The target is a DUF6265 domain-containing protein from Aliiglaciecola.

Target sequence: MQRLISLISVAILVFFGQSTLNTAKASCTTLSQLDWILGTWQTQPDGNTQETWYKISEDTFSGIGSSRNSAGKLQQQESMRLVQMQSDLFYLAKVGHNSMPIPFRVTKCAENSVTFENPTHDFPNKLVYMRTKNKMHVAVSGFNNKGFDVHYQLASQD

Starting minibinder sequence: MTEEERRRALGSPPPMTREELLEALRRARRRGDDVEALINLMRKSVLDVTPEELEEIVEQFRREQ

This is the structural model for those sequences.
Amino acid sequence: MQRLISLISVAILVFFGQSTLNTAKASCTTLSQLDWILGTWQTQPDGNTQETWYKISEDTFSGIGSSRNSAGKLQQQESMRLVQMQSDLFYLAKVGHNSMPIPFRVTKCAENSVTFENPTHDFPNKLVYMRTKNKMHVAVSGFNNKGFDVHYQLASQD
Amino acid sequence: MTEEERRRALGSPPPMTREELLEALRRARRRGDDVEALINLMRKSVLDVTPEELEEIVEQFRREQ
């Protein structure tokens, strides 16, 4: 009889590979892991748009986005939330005056990066916030993973 | 590091065309989403189209109503 029965023991070692996949699932489970998002962020290079995040409670951050045209006139102001529901984190886009908020669930999280997804939308259905020192890059995507980027810099008072 | 490698490392998505931007607005309207919020998101973003081209896309979209 062949020693190939030992290959079944090697198949048991495959479980170690599956264990490594759980790190991508074991993302942020408490909102404080996203404290690096807090502050006031301004678009580059013109600074005409700001996104401000502040802590309301241990389970809620409040976000305010505002934009001005080249003449400095306020064009839009939006409210967002980052909320914790048990061990899940959500980005709630408050879309417009009459629209219900659109939830995006955290699907990936790292020290300075977080991914929010809503697969029921075709665009946008994915937001990635990535911080490097005083810069924040927001990747917005859908439609075959196509999209665009928003580039922020932390305002000088933060 | 090449531009493609830098873009991948930052998680930047492949860019949308003029037609894809317009279709995103059309689909948002059909879903009942806040189209003005999406337009403002596009205005603050780095796009392959110029700001002038984006405003042409928005004008075309509004005329279709």

All structures here are computed predictions, and every outcome is a calculated assessment of the interface rather than a measurement.

With the starting design as the reference, R31L/D34M greatly reduces predicted binding. R31, on the binder's second helix, forms a salt bridge with target D122 and a hydrogen bond to the backbone of target F123, while loop residue D34 has no stable partner. Leucine can make neither polar interaction, which may be why the mutant cannot be placed reliably on the target.

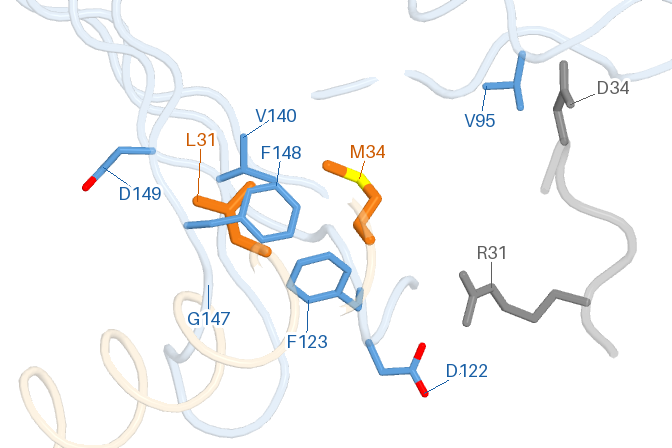
R31L/D34M is overlaid on the reference pose, with old side chains gray, new ones orange and target residues, including D122 and F123, blue. These views use one predicted model apiece and draw its polar contacts as dashes; only those that persist from model to model count as bonds in the text.

Predicted binding also falls sharply with L10H/L21N/D33T, and no dependable binding mode emerges. Binder L10 and D33 only graze the target, whereas L21, on the second helix, rests against target F148. Putting a small polar amide beside that aromatic ring is a plausible cause, although the three edits are not separated.

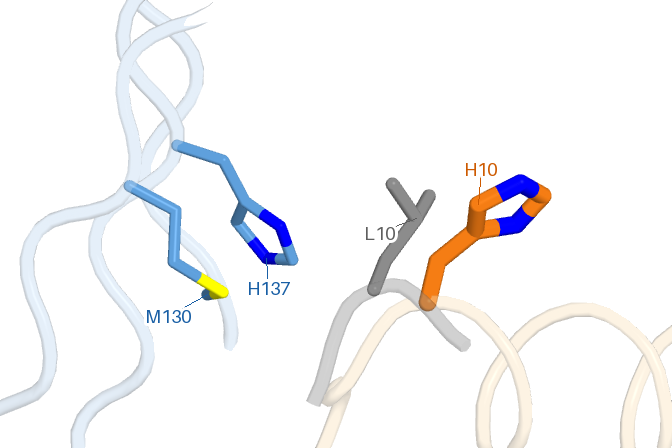
L10H is shown with target M130 and H137.

The mutant L41R/L47F has much weaker predicted binding. In the reference, L41 on the third helix lies against target V140 and F148, and L47 in the following loop also meets F148. The mutant's position is uncertain, but arginine would bring a charge into a hydrophobic patch, probably a harsher change than exchanging leucine for phenylalanine.

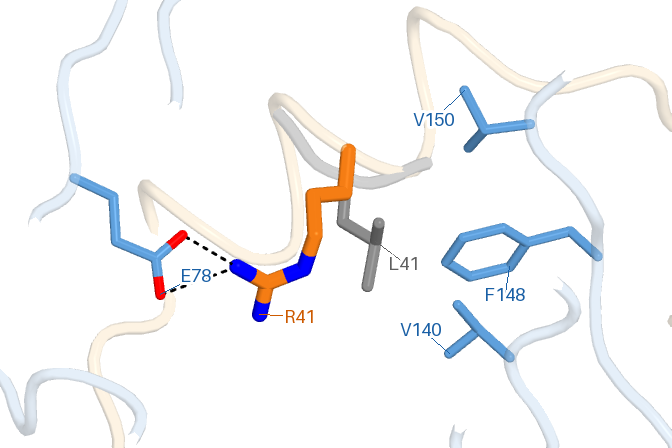
L41R is shown among target E78, V140, F148 and V150.

M16Y/E20Q/K44L reduces predicted binding. Binder M16 originally covers target F123, F143 and K146 through F148. Binder E20 pairs with target K146, and binder K44 lies along target T49 and V150 while hydrogen bonding to Y152. The mutant adopts a different pose, in which Y16 merely brushes target D59 and the other two positions hold no lasting contact.

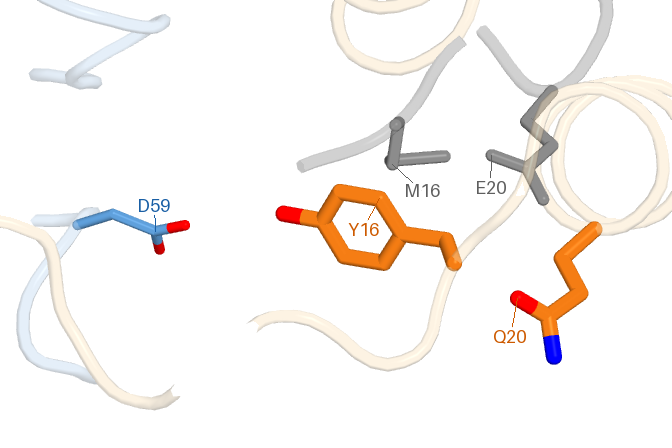
M16Y/E20Q is shown with target D59, the old binder overlaid on the new pose.

With P15W/N40V, predicted binding drops steeply and the complex becomes ill defined. Binder P15 hydrogen bonds through its backbone to target K146, and N40, on the third helix, hydrogen bonds to target Q76. Valine lacks asparagine's polar group, and tryptophan exchanges proline's restraint on the loop for bulk, so either edit could be responsible.

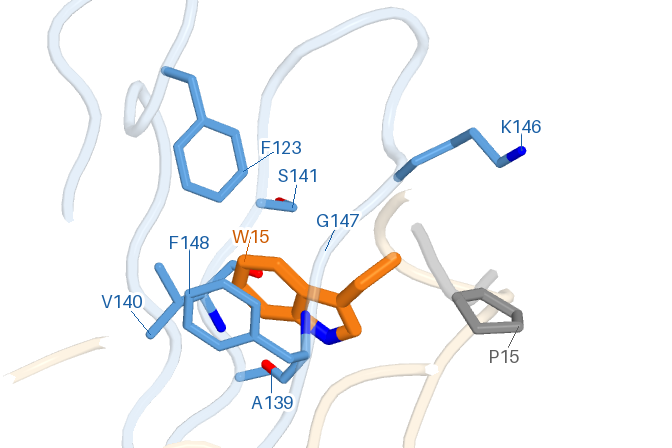
P15W is overlaid on the reference pose near target K146, G147 and F148.

A24Y/K44Y strongly reduces predicted binding, leaving no trustworthy pose. The methyl group of binder A24 sits against target F123, where a tyrosine may not fit. At binder position 44, a rigid ring replaces the flexible lysine that reaches target T49, V150 and Y152.

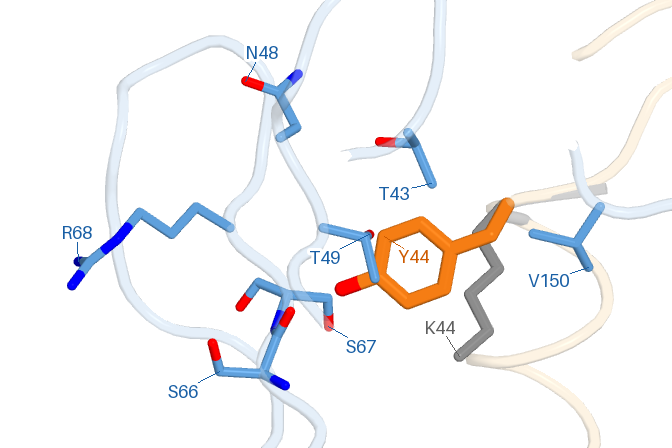
K44Y is overlaid on the reference pose near target T43, T49 and V150.

L21Y/N40R improves predicted binding and becomes the reference. Y21 keeps leucine's contact with target F148, now between two aromatic residues. R40 gives up target Q76 to lie along Q77 and E78, forming a salt bridge with E78 that suits its length and positive charge. Elsewhere, binder R7, D33 and L47 gain contacts with target D149, H121 and H151, respectively, while binder M16 leaves target F148 and binder V46 leaves target D149 and H151. The bridge to E78 is an attractive explanation, but Y21 may share the credit.

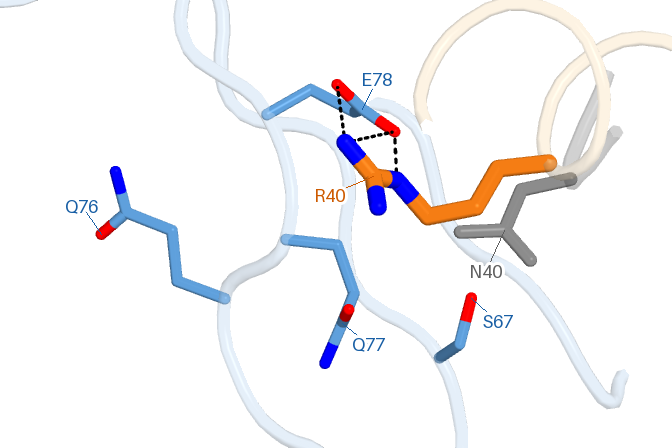
N40R is shown with target S67, Q76, Q77 and E78.

Against this new reference, A24M/R40K causes a large loss of predicted binding, and the binder's placement becomes unreliable. Lysine retains the charge facing target E78, though with less reach and fewer hydrogen bond donors than arginine. Methionine may meanwhile crowd target F123, as suspected for tyrosine at the same position.

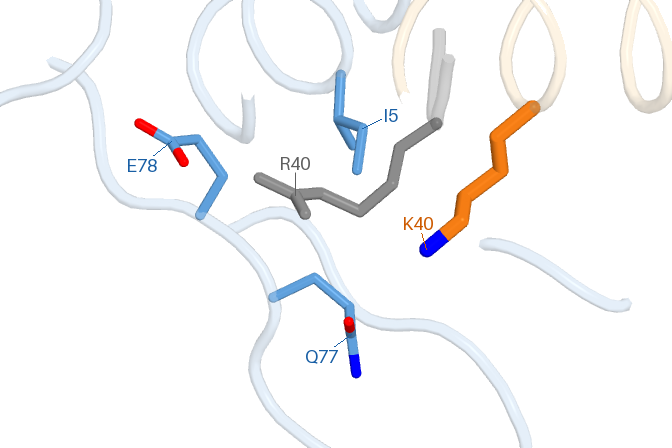
R40K is shown with target I5, Q77 and E78.

Predicted binding is far lower for P15L/D34Q/L41I, which has no well-defined pose. In the reference, binder P15 skims target K146 and G147, D34 touches target K94, and L41 contacts target V140 and F148. The edits loosen the loop, remove an acid near a lysine and move a hydrophobic branch closer to the helix backbone. Their separate costs are unknown.

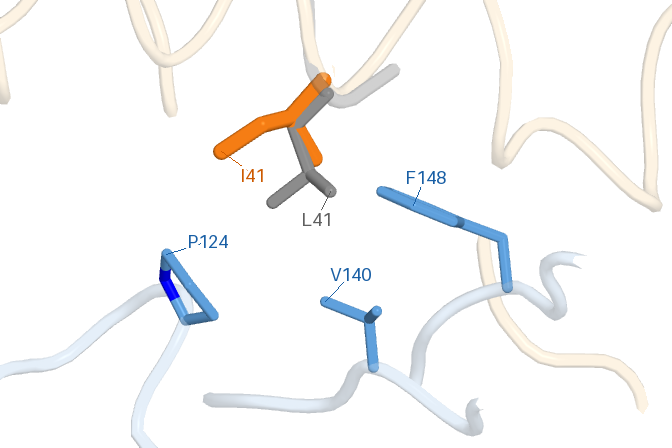
L41I is overlaid on the reference pose beside target P124, V140 and F148.

A24L/R40N/D48G reduces predicted binding by a wide margin. L24 still meets target F123, so a larger residue can be accommodated there. N40 returns to target Q76 and forfeits the salt bridge with E78, while G48 loses aspartate's contact with target F148. The contacts recently gained by binder R7, D33 and L47 also disappear. The result is consistent with a useful role for R40, without isolating it.

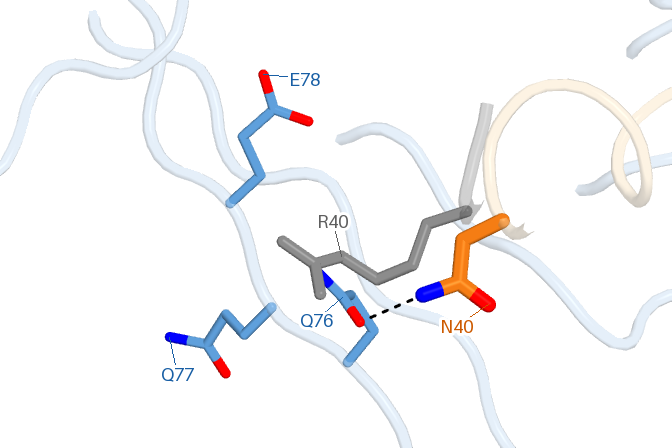
R40N is shown with target Q76, Q77 and E78.

For E20W/S45I, predicted binding is severely reduced and no convincing complex forms. Tryptophan cannot replace the salt bridge from binder E20 to target K146. Binder S45 is a small loop residue against target F148, and branched isoleucine may be too bulky there despite its hydrophobic character.

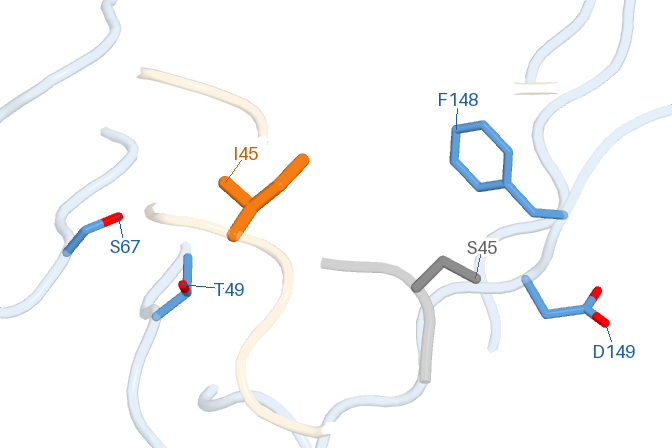
S45I is overlaid on the reference pose near target T49, S67, F148 and D149.

Predicted binding is improved by L10T/P14A, and both edits are carried forward. On the first helix, T10 makes a backbone hydrogen bond to target H137, which leucine only grazed. A14 keeps the backbone pairing with target G147, adds another with N145 and contacts K146. Unlike proline, alanine has a backbone NH to donate, which may help the loop pair with this target strand. Binder P13 and M16 also gain packing, although the links from R7, D33 and L47 to target D149, H121 and H151 are lost.

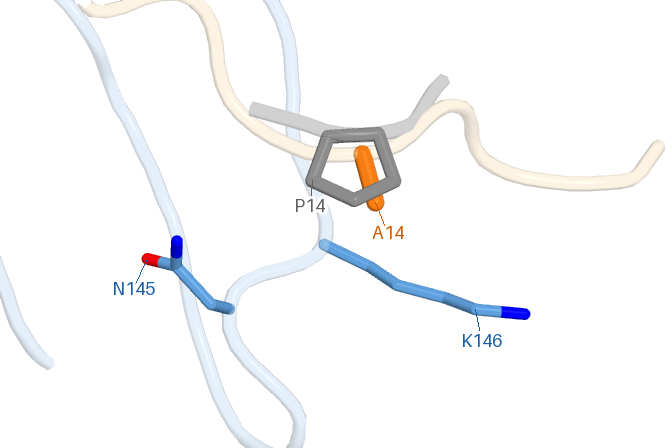
P14A is shown with target N145 and K146.

P13E/R31L sharply reduces predicted binding and leaves the pose unresolved. In the reference, binder P13 nestles among target A139, S141, K146, G147 and F148, a close fit that glutamate may not reproduce. R31L again removes the salt bridge to target D122 and the hydrogen bond to F123. Its presence in two large losses casts suspicion on it, though it is never tested alone.

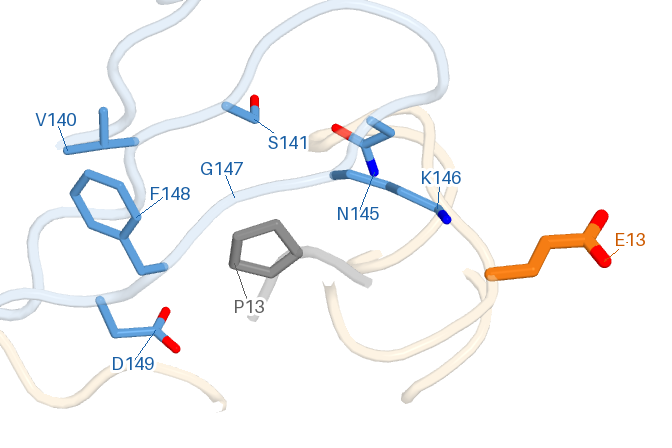
P13E is overlaid on the reference pose near target S141, K146, G147 and F148.

The mutant P13A/L41V/D48G shows a large reduction in predicted binding. A13 retains target G147 and F148 but no longer reaches A139, S141 or K146, and V41 keeps target F148 but loses V140. Binder D48 had little contact to give up. New backbone hydrogen bonds form along the loop, while those from binder T10 and S12 to target H137 and D149 vanish. The new bonds apparently cannot compensate for these losses and the thinner packing.

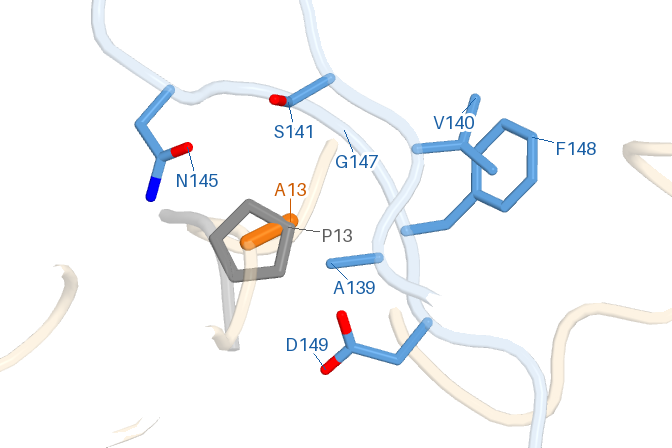
P13A is shown with target residues including A139, S141, G147, F148 and D149.

P13T/P15W lowers predicted binding greatly, with no credible placement on the target. Both remaining prolines of this binder loop are replaced: P13, which fits closely against the target strands, and P15, which only skims them. Since P14A was accepted, the value of proline here seems to depend on its exact position.

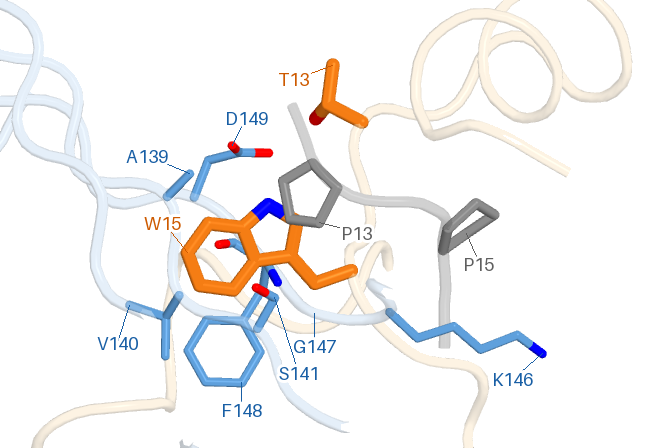
P13T/P15W is overlaid on the reference pose near target A139, S141, K146 and F148.

Predicted binding is much reduced by M16F/S45A. F16 preserves methionine's contacts with target F123, K146 and G147 but misses F148, while A45 still touches target F148. Binder T10 loses its hydrogen bond to target H137. These modest changes do not account for so large an effect.

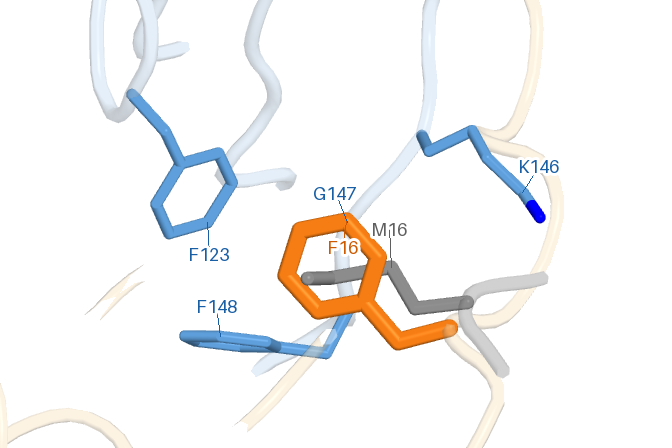
M16F is shown with target F123, K146, G147 and F148.

With E4A/L47K/E59R, predicted binding is improved, and this mutant becomes the reference. Binder positions 4 and 59, on the first and fourth helices, have no persistent target contact before or after. K47 leaves target F148 and lightly touches D149. Binder S45 gains a hydrogen bond to the backbone of target D149, but binder D48 comes close to that residue's like charge, and P13, A14 and M16 each lose some packing. The contacts give no clear explanation, although the binder's more positive charge might help near the target's acidic residues.

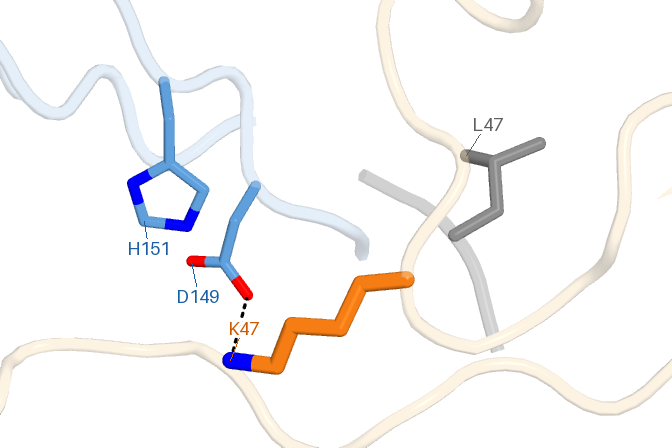
L47K is shown with target D149 and H151, the old binder overlaid on the new pose.

T17S/S45A/Q60E reduces predicted binding. Binder positions 17 and 60 do not engage the target steadily in either form. A45 stays against target F148 but loses serine's hydrogen bond to the D149 backbone, and binder D34 parts from target K94. The missing hydroxyl may matter, although the earlier mutant containing S45A fared poorly before that bond was present.

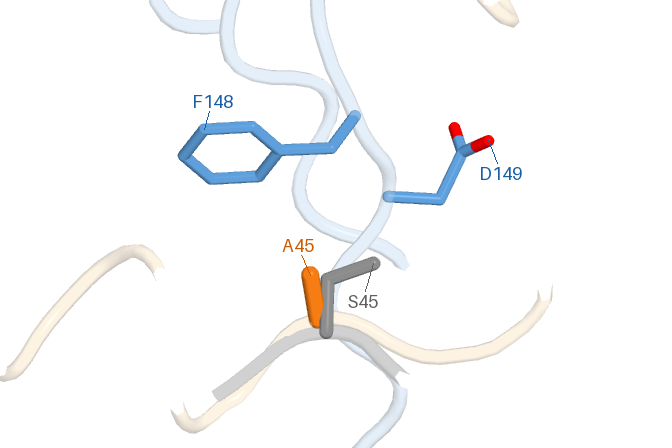
S45A is shown with target F148 and D149.

The best design therefore carries E4A/L10T/P14A/L21Y/N40R/L47K/E59R. Its predicted binding is greatly improved over the start, and its interface is modelled with confidence.

Final sequence: MTEAERRRATGSPAPMTREEYLEALRRARRRGDDVEALIRLMRKSVKDVTPEELEEIVRQFRREQ

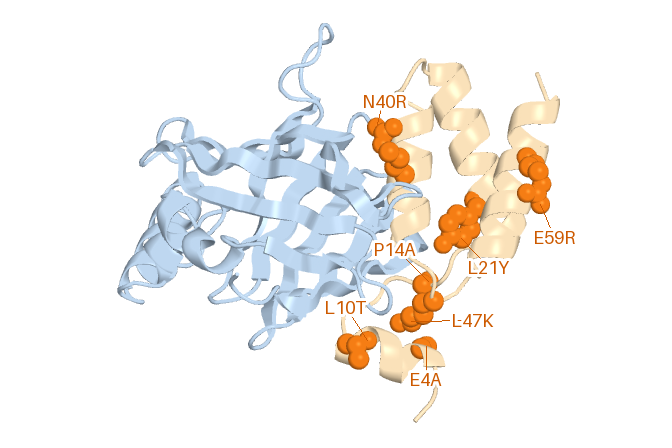
The whole final complex is shown with the target pale blue, the binder pale orange and side chains that differ from the start as orange spheres.

For this target, the predictions favor a closely fitted hydrophobic center around target F123, V140 and F148. The binder supplies it with proline at 13, methionine at 16, a large residue such as tyrosine at 21, alanine at 24 and leucine at 41, supported by the unedited L38 and M42. Beside this center, they favor backbone pairing from binder A14 to target N145 and G147, together with hydrogen bonds from T10 to target H137 and from the small serines at 12 and 45 to target D149. Around the edge, they favor complementary charges: binder E20 for target K146, R31 for target D122 and R40 for target E78, with the long chain of binder K44 lying against target T43 and V150.

The predictions argue against removing those salt bridges, replacing P13 or S45, putting a charge or a different shape at binder position 41, and adding bulk at 15, 16 or 24. Because every mutant combines several edits, these preferences are inferred from combinations and remain less certain for any single position.